Mutating an antibody against YybR

The antibody variable fragment in this study covered a largely helical surface of YybR, a putative HTH-type transcriptional regulator, where nonpolar side chains lay among acidic residues and arginines. All structures and binding outcomes described here were computed, not measured.

Target sequence: MKPNTDIICVKSLKKIMEIFGGKWSFLIMGELHDGAKRFNEMNRNLGISTKALSDALKSLEANGIITRTVYPTSPVTVEYSLTEKGRDFEQVFIEMRNWGMKWLKNDI

Starting antibody: VH: QVQLVQSGAEVKKPGSSVKVSCKASGGSISFWIYTISWVRQAPGQGLEWMGGIIIFFGTTNYAQKFQGRVTITADESTSTAYMELSSLRSEDTAVYYCARINTRGVIIVWGQGTTVTVSS VL: DIQMTQSPSSVSTSVGDRVTITCRASQDIDDYLAWYQQKPGKAPKLLIYDADRLDSGVPSRFSGSGSGTDFTLTISTLQPEDFATYYCQQSKSLPFTFGGGTKVDIK

Structure prediction before any mutation:
């Protein structure tokens, strides 16, 4: 069986780069690994600007990596959580980190 | 909110070493984005930053005062950071805290503290 | 190293009073300043970060101000549960450094 894997691979890699091209995406995904969080909690825990966090969350949501859930409380509560698609990226994180530890530790 | 749980109190003799553990309650991926600092407090005294580790890179920084005596490490498979202080003296008697810091260096989570007593 | 000079070292005051604690950095730290509260036998707790941002769950009677080298923590109406020692901390540069602490006692 010889599927057309070269075309699928190129399209998949391009999409991955579009999803994770922002520098905060990995930190946000790591923060949400432990459960749903509100905007201000993530902002506090990561220490990034409100604009940077907002832009990164919009991108991750648009790509199906996270979900934004609105609860009818007073005031309204908004939480962000990883989707199944977002959680599946964990093994990729592990391999990227392992490669970085091996090859990049002294360059950083 | 992720918790940092430290190992129990220790009584040590001068000249020996102590190794304090700091376990994060989150999953391994969450731990890998952490930066962990170690801060100590001698009895009746203020807070003193000892050093820290950026987990993702394994990069360590130590306060000059502790350079050569302190070693900070992490084990990602157990989500645990360690601080080892060697050549202990009575002045090293203190509560030792691990702490998660954010990218601006703010301590957002404190461990419960580990009392280390150095006496003959 | 950036030295943090905190004053006063202690204050005895009454419930309902306004308490002001100051922290001075030996060089410009922009807004890289946090305040912590520590009660006896407990780990410190974050009160204020980025000089003036209140941490979640911290009562609104606490406020922080300042930038550059001079910073202030204010407790507008002291409550019995505010008996504690307060520390400032700079995070502009390594090594991170703390003020010497201010012990707030209720008379």

Residues are numbered sequentially along each chain. At the start, heavy-chain loop CDR-H1 lay across target Gly30, Asp34 and Phe93, and CDR-H2 met target Arg97. CDR-H3 followed the target from Arg44 to Gly47, with the light chain alongside. Each new design was made from the best so far, the incumbent, and compared with it.

The first design changed heavy-chain threonine 103 to lysine and isoleucine 108 to glutamine, both in CDR-H3. Predicted binding was far weaker. Thr103 had hydrogen-bonded to the backbone of target Leu46 and Gly47, while heavy-chain Ile108 had rested against target Arg44 and Asn45. The mutant could not be placed reliably, so its contacts were unknown and neither mutation could be singled out.

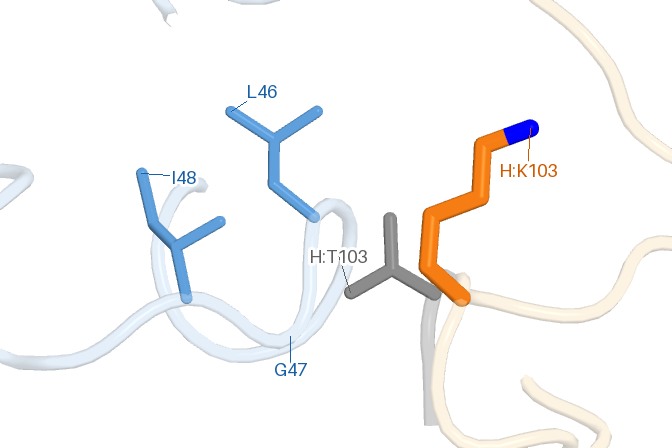
Heavy-chain threonine 103 to lysine, overlaid on the earlier pose near target Leu46, Gly47 and Ile48, with the old side chain gray, the new one orange and target residues blue. Throughout, dashed lines are the polar contacts of just the one model drawn; only those that persist from model to model count as bonds in the text.

Mutating heavy-chain phenylalanine 57 to tyrosine, in CDR-H2, left predicted binding about the same. Phe57 had packed against target Ile108, whereas tyrosine only grazed that residue, Met101 and Lys105. Heavy-chain Ser30 also lost its hydrogen bond to target Gly30. These losses apparently mattered little, and the incumbent stayed.

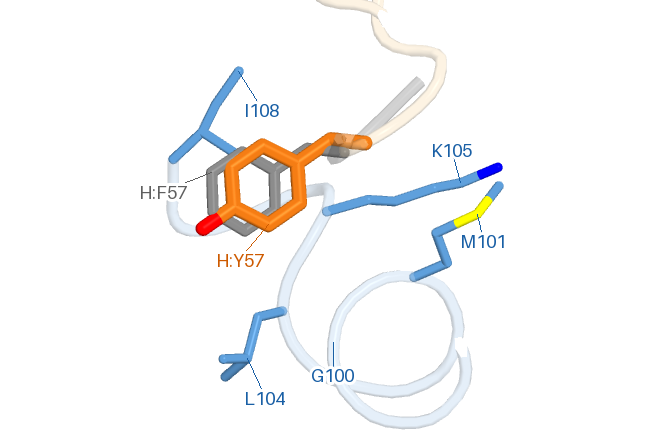
Heavy-chain phenylalanine 57 to tyrosine, with target Met101, Lys105 and Ile108.

The next design combined heavy-chain isoleucine 55 to lysine with light-chain arginine 53 to glutamate. It underperformed in silico. The backbone of Ile55, in CDR-H2, had hydrogen-bonded to target Arg97, and Arg53, in CDR-L2, to target Asn43. A positive charge near Arg97 or the loss of a donor for Asn43 may have hurt, but no dependable structure emerged.

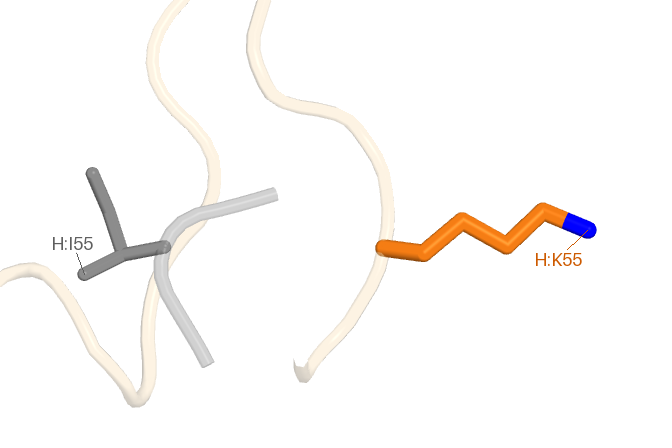
Heavy-chain isoleucine 55 to lysine, overlaid on the earlier pose, with no target residue near enough to draw.

With heavy-chain glycine 26 to asparagine, arginine 100 to histidine and asparagine 102 to histidine, the modelled interaction got weaker. Position 26, in CDR-H1, still only brushed target Asp34. In CDR-H3, His100 lost the salt bridge to target Glu31, as expected of a shorter, mostly neutral side chain. His102 stayed against target Leu46 and Gly47 but lost the hydrogen bond to the Arg44 backbone. Light-chain Tyr49 and Arg53 and heavy-chain Arg104 lost contacts too, suggesting that this whole region had loosened.

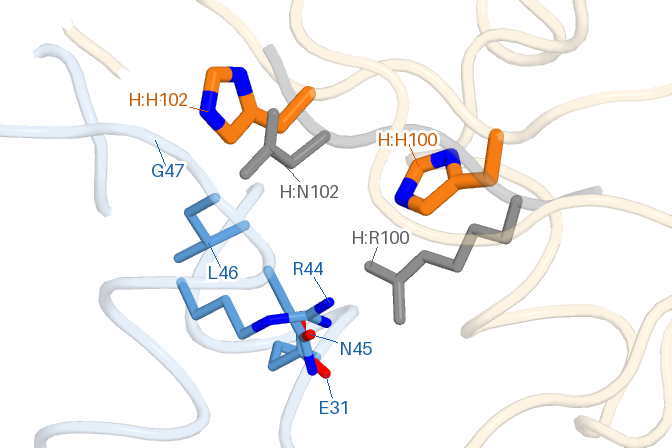
Heavy-chain asparagine 102 to histidine and arginine 100 to histidine, with target Glu31 and Arg44 through Gly47.

Heavy-chain isoleucine 33 to arginine and phenylalanine 56 to aspartate were tried with light-chain aspartate 55 to glutamine. This design was far less likely to bind, by the model. Ile33, in CDR-H1, had nestled against target Leu27, Gly30 and Glu31, and Phe56, in CDR-H2, against target Arg97. Asp55, in CDR-L2, had formed a salt bridge with target Arg44. No trustworthy pose was found, plausibly because charges replaced nonpolar packing while an existing charge pair was removed.

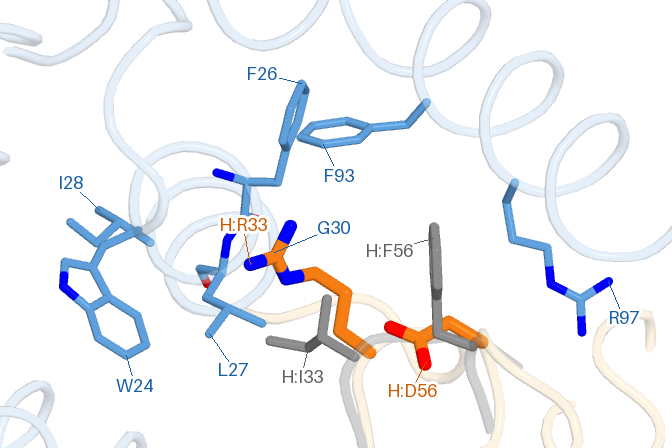
Heavy-chain isoleucine 33 to arginine and phenylalanine 56 to aspartate, overlaid on the earlier pose near target Leu27, Gly30, Phe93 and Arg97.

Another design carried heavy-chain serine 28 to lysine, isoleucine 55 to aspartate and arginine 104 to glutamine. Its predicted binding was weaker. Ser28 had skimmed target Glu90, Ile55 had bonded to target Arg97, and Arg104, in CDR-H3, had leaned on target Gly47. The new contacts were uncertain. Both charges at position 55 had now accompanied a decline, though neither was tested alone.

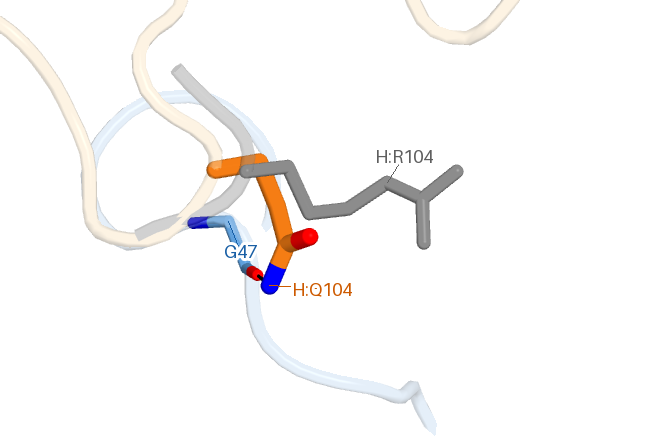
Heavy-chain arginine 104 to glutamine, with target Gly47.

Heavy-chain serine 30 to threonine and isoleucine 108 to arginine came next, with light-chain aspartate 55 to leucine. The modelled interaction got much weaker. Ser30 had hydrogen-bonded to target Gly30 and Asp34, and the other two residues had both touched target Arg44. Although the complex could not be modelled with confidence, adding a positive charge beside Arg44 while removing its acidic partner offered a likely explanation.

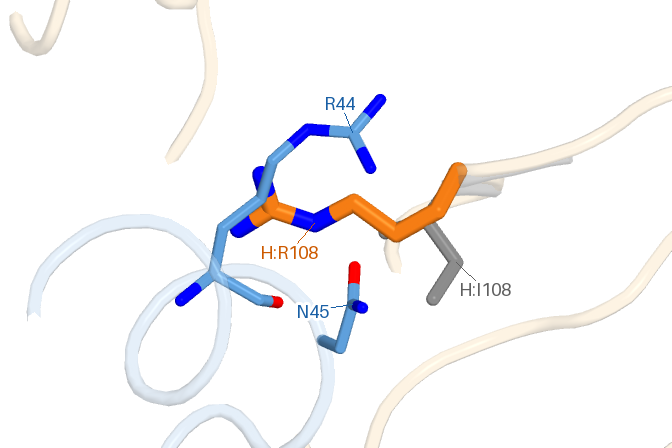
Heavy-chain isoleucine 108 to arginine, overlaid on the earlier pose near target Arg44 and Asn45.

On its own, heavy-chain threonine 103 to histidine roughly matched the incumbent in silico and was not kept. Histidine gave up the threonine side chain's hydrogen bonds, retained the backbone bond to target Leu46 and reached target Trp24. The hydroxyl therefore seemed replaceable.

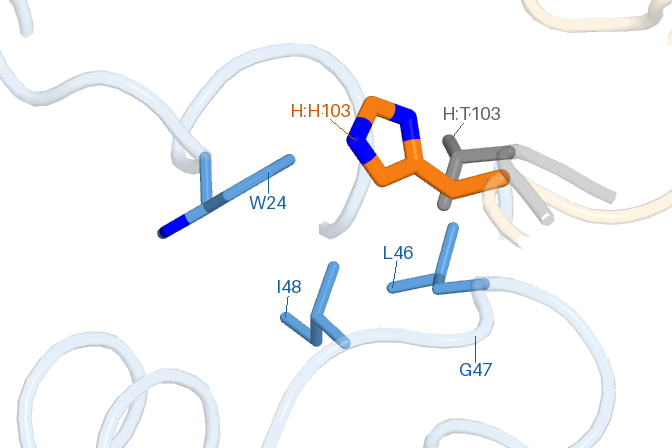
Heavy-chain threonine 103 to histidine, with target Trp24, Leu46, Gly47 and Ile48.

Pairing heavy-chain threonine 103 to methionine with isoleucine 108 to aspartate made predicted binding far weaker. The original residues had held the target from Arg44 to Gly47, and the mutant had no credible placement. Because position 103 had tolerated histidine, suspicion fell on the loss of heavy-chain Ile108, even though an acid might have seemed a good neighbor for target Arg44.

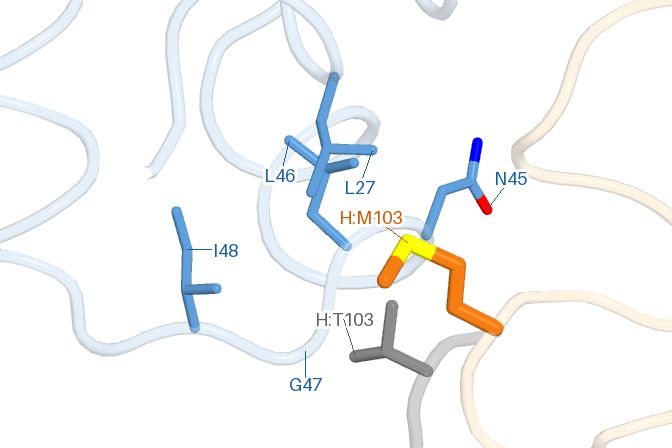
Heavy-chain threonine 103 to methionine, with target Leu27 and Asn45 through Ile48.

Heavy-chain serine 28 to arginine, in CDR-H1, outperformed the starting antibody in silico and gave a new incumbent. Where serine had scarcely reached target Glu90, the long, positive arginine formed a salt bridge, the probable source of the gain. Lysine here had been part of a design with weaker predicted binding, but its companion mutations could have masked any benefit.

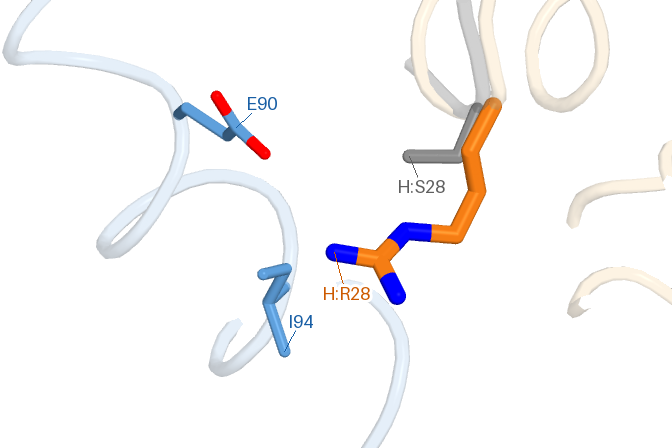
Heavy-chain serine 28 to arginine, with target Glu90 and Ile94.

Heavy-chain tryptophan 32 to leucine and threonine 103 to leucine were then added. The modelled interaction got stronger, and both were kept. In CDR-H1, Leu32 preserved tryptophan's contacts with target Phe93 and Arg97 but not Ile94, which heavy-chain Ile29 picked up. Leu103 kept the packing and backbone bond with target Leu46 and also met Trp24, a suitable partner for a nonpolar side chain. Heavy-chain Arg100 gained a hydrogen bond to the backbone of target Asn45. The credit could not be divided between the mutations.

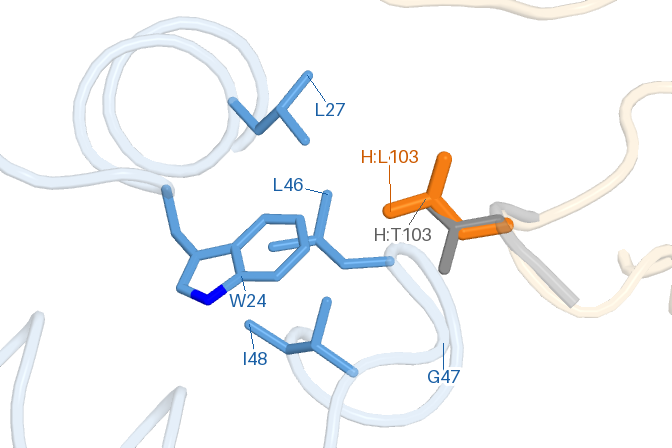
Heavy-chain threonine 103 to leucine, with target Trp24, Leu27 and Leu46.

Changing heavy-chain phenylalanine 56 to lysine made the antibody far less likely to bind, by the model. The ring had lain against target Phe93 and Arg97, but lysine found no lasting contact. The antibody shifted, and heavy-chain Ile29 left target His33, Glu90 and Phe93 for Asp34. Consistent with the earlier aspartate design, this suggested that Phe56 anchored the pose.

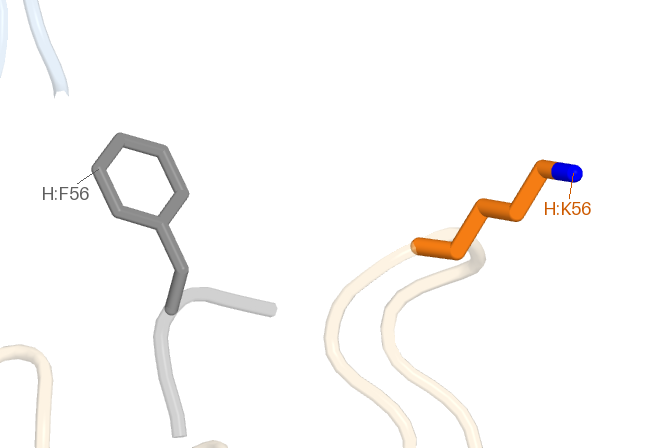
Heavy-chain phenylalanine 56 to lysine, with the old antibody overlaid on the new pose and no target residue near enough to draw.

Heavy-chain glycine 58 to leucine was combined with light-chain aspartate 30 to serine and leucine 94 to lysine. Predicted binding was stronger, and all three mutations entered the incumbent. Gly58, in CDR-H2, had hardly touched target Met101 and Lys105. Leucine settled against the nonpolar Met101, as did neighboring heavy-chain Phe57. The light-chain positions, in CDR-L1 and CDR-L3, made no consistent target contact before or after, so the new packing was a plausible cause, though never isolated.

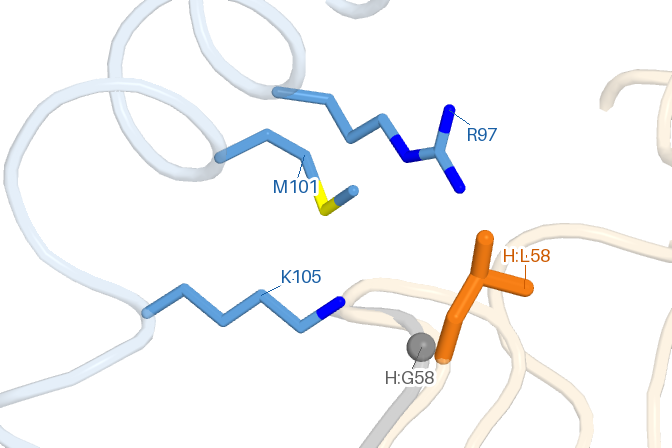
Heavy-chain glycine 58 to leucine, with target Arg97, Met101 and Lys105.

After heavy-chain isoleucine 29 to leucine, the modelled interaction was essentially unchanged, and the incumbent stayed. Leucine still touched target His33, Glu90 and Phe93 and exchanged Ile94 for Gly30, apparently an even trade between similar side chains.

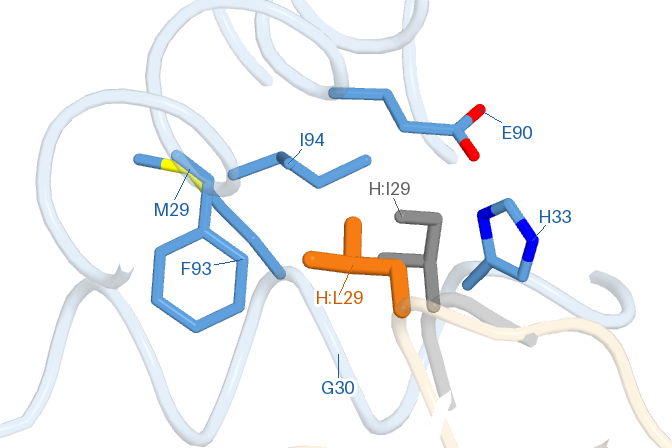
Heavy-chain isoleucine 29 to leucine, with target Gly30, His33, Glu90, Phe93 and Ile94.

A design with heavy-chain phenylalanine 57 to tyrosine and arginine 100 to serine underperformed the incumbent in silico. Tyrosine kept target Ile108 but lost Gly100 and Met101. Serine made neither the salt bridge to target Glu31 nor the bond to Asn45. Tyrosine had been neutral before, which pointed toward the loss of heavy-chain Arg100, although Phe57 now had more packing to lose.

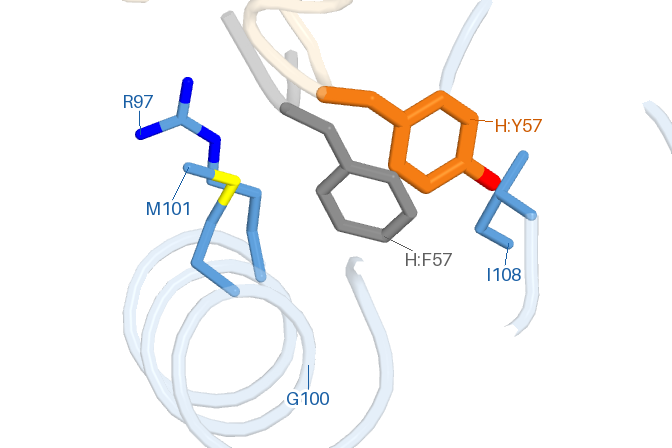
Heavy-chain phenylalanine 57 to tyrosine, with target Arg97, Gly100, Met101 and Ile108.

The best design overall carried heavy-chain Arg28, Leu32, Leu58 and Leu103 with light-chain Ser30 and Lys94. Its predicted binding was far stronger than the starting antibody's, and its interface was modelled with confidence.

Final antibody: VH: QVQLVQSGAEVKKPGSSVKVSCKASGGRISFLIYTISWVRQAPGQGLEWMGGIIIFFLTTNYAQKFQGRVTITADESTSTAYMELSSLRSEDTAVYYCARINLRGVIIVWGQGTTVTVSS VL: DIQMTQSPSSVSTSVGDRVTITCRASQDISDYLAWYQQKPGKAPKLLIYDADRLDSGVPSRFSGSGSGTDFTLTISTLQPEDFATYYCQQSKSKPFTFGGGTKVDIK

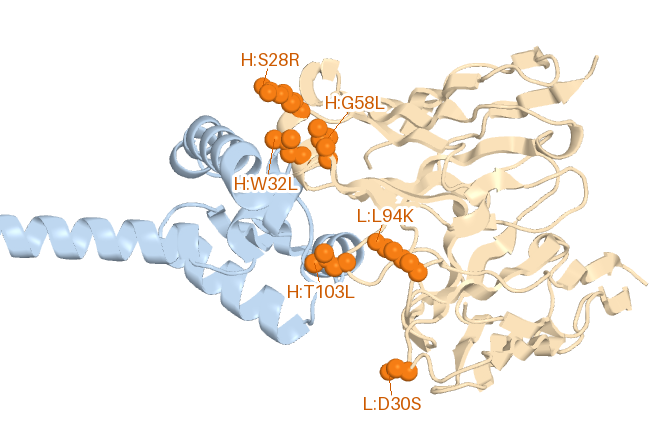
The whole final complex, with the target pale blue, the antibody pale orange and side chains that differ from the start as orange spheres.

The predictions favored nonpolar packing along the target from Phe93 to Met101. Heavy-chain Phe56 had the clearest support, joined by isoleucine or leucine at 29, Ile33 and Phe57. Leucines at heavy-chain 32 and 58, and at 103 beside target Trp24, were favored as parts of combinations. Arginine at heavy-chain 28 helped by itself, although its salt bridge to target Glu90 was not among the final model's contacts.

Around that packing, the predictions favored keeping matched charges: heavy-chain Arg100 with target Glu31, and light-chain Asp55 with target Arg44. Heavy-chain framework Glu76 also paired with target Arg97 but was never varied. The clearest change to avoid was a charge at heavy-chain 56. On the less certain evidence of combined mutations, the predictions also argued against charging heavy-chain 55, removing the partners of target Glu31 or Arg44, or replacing heavy-chain Ile108 with a polar or charged side chain.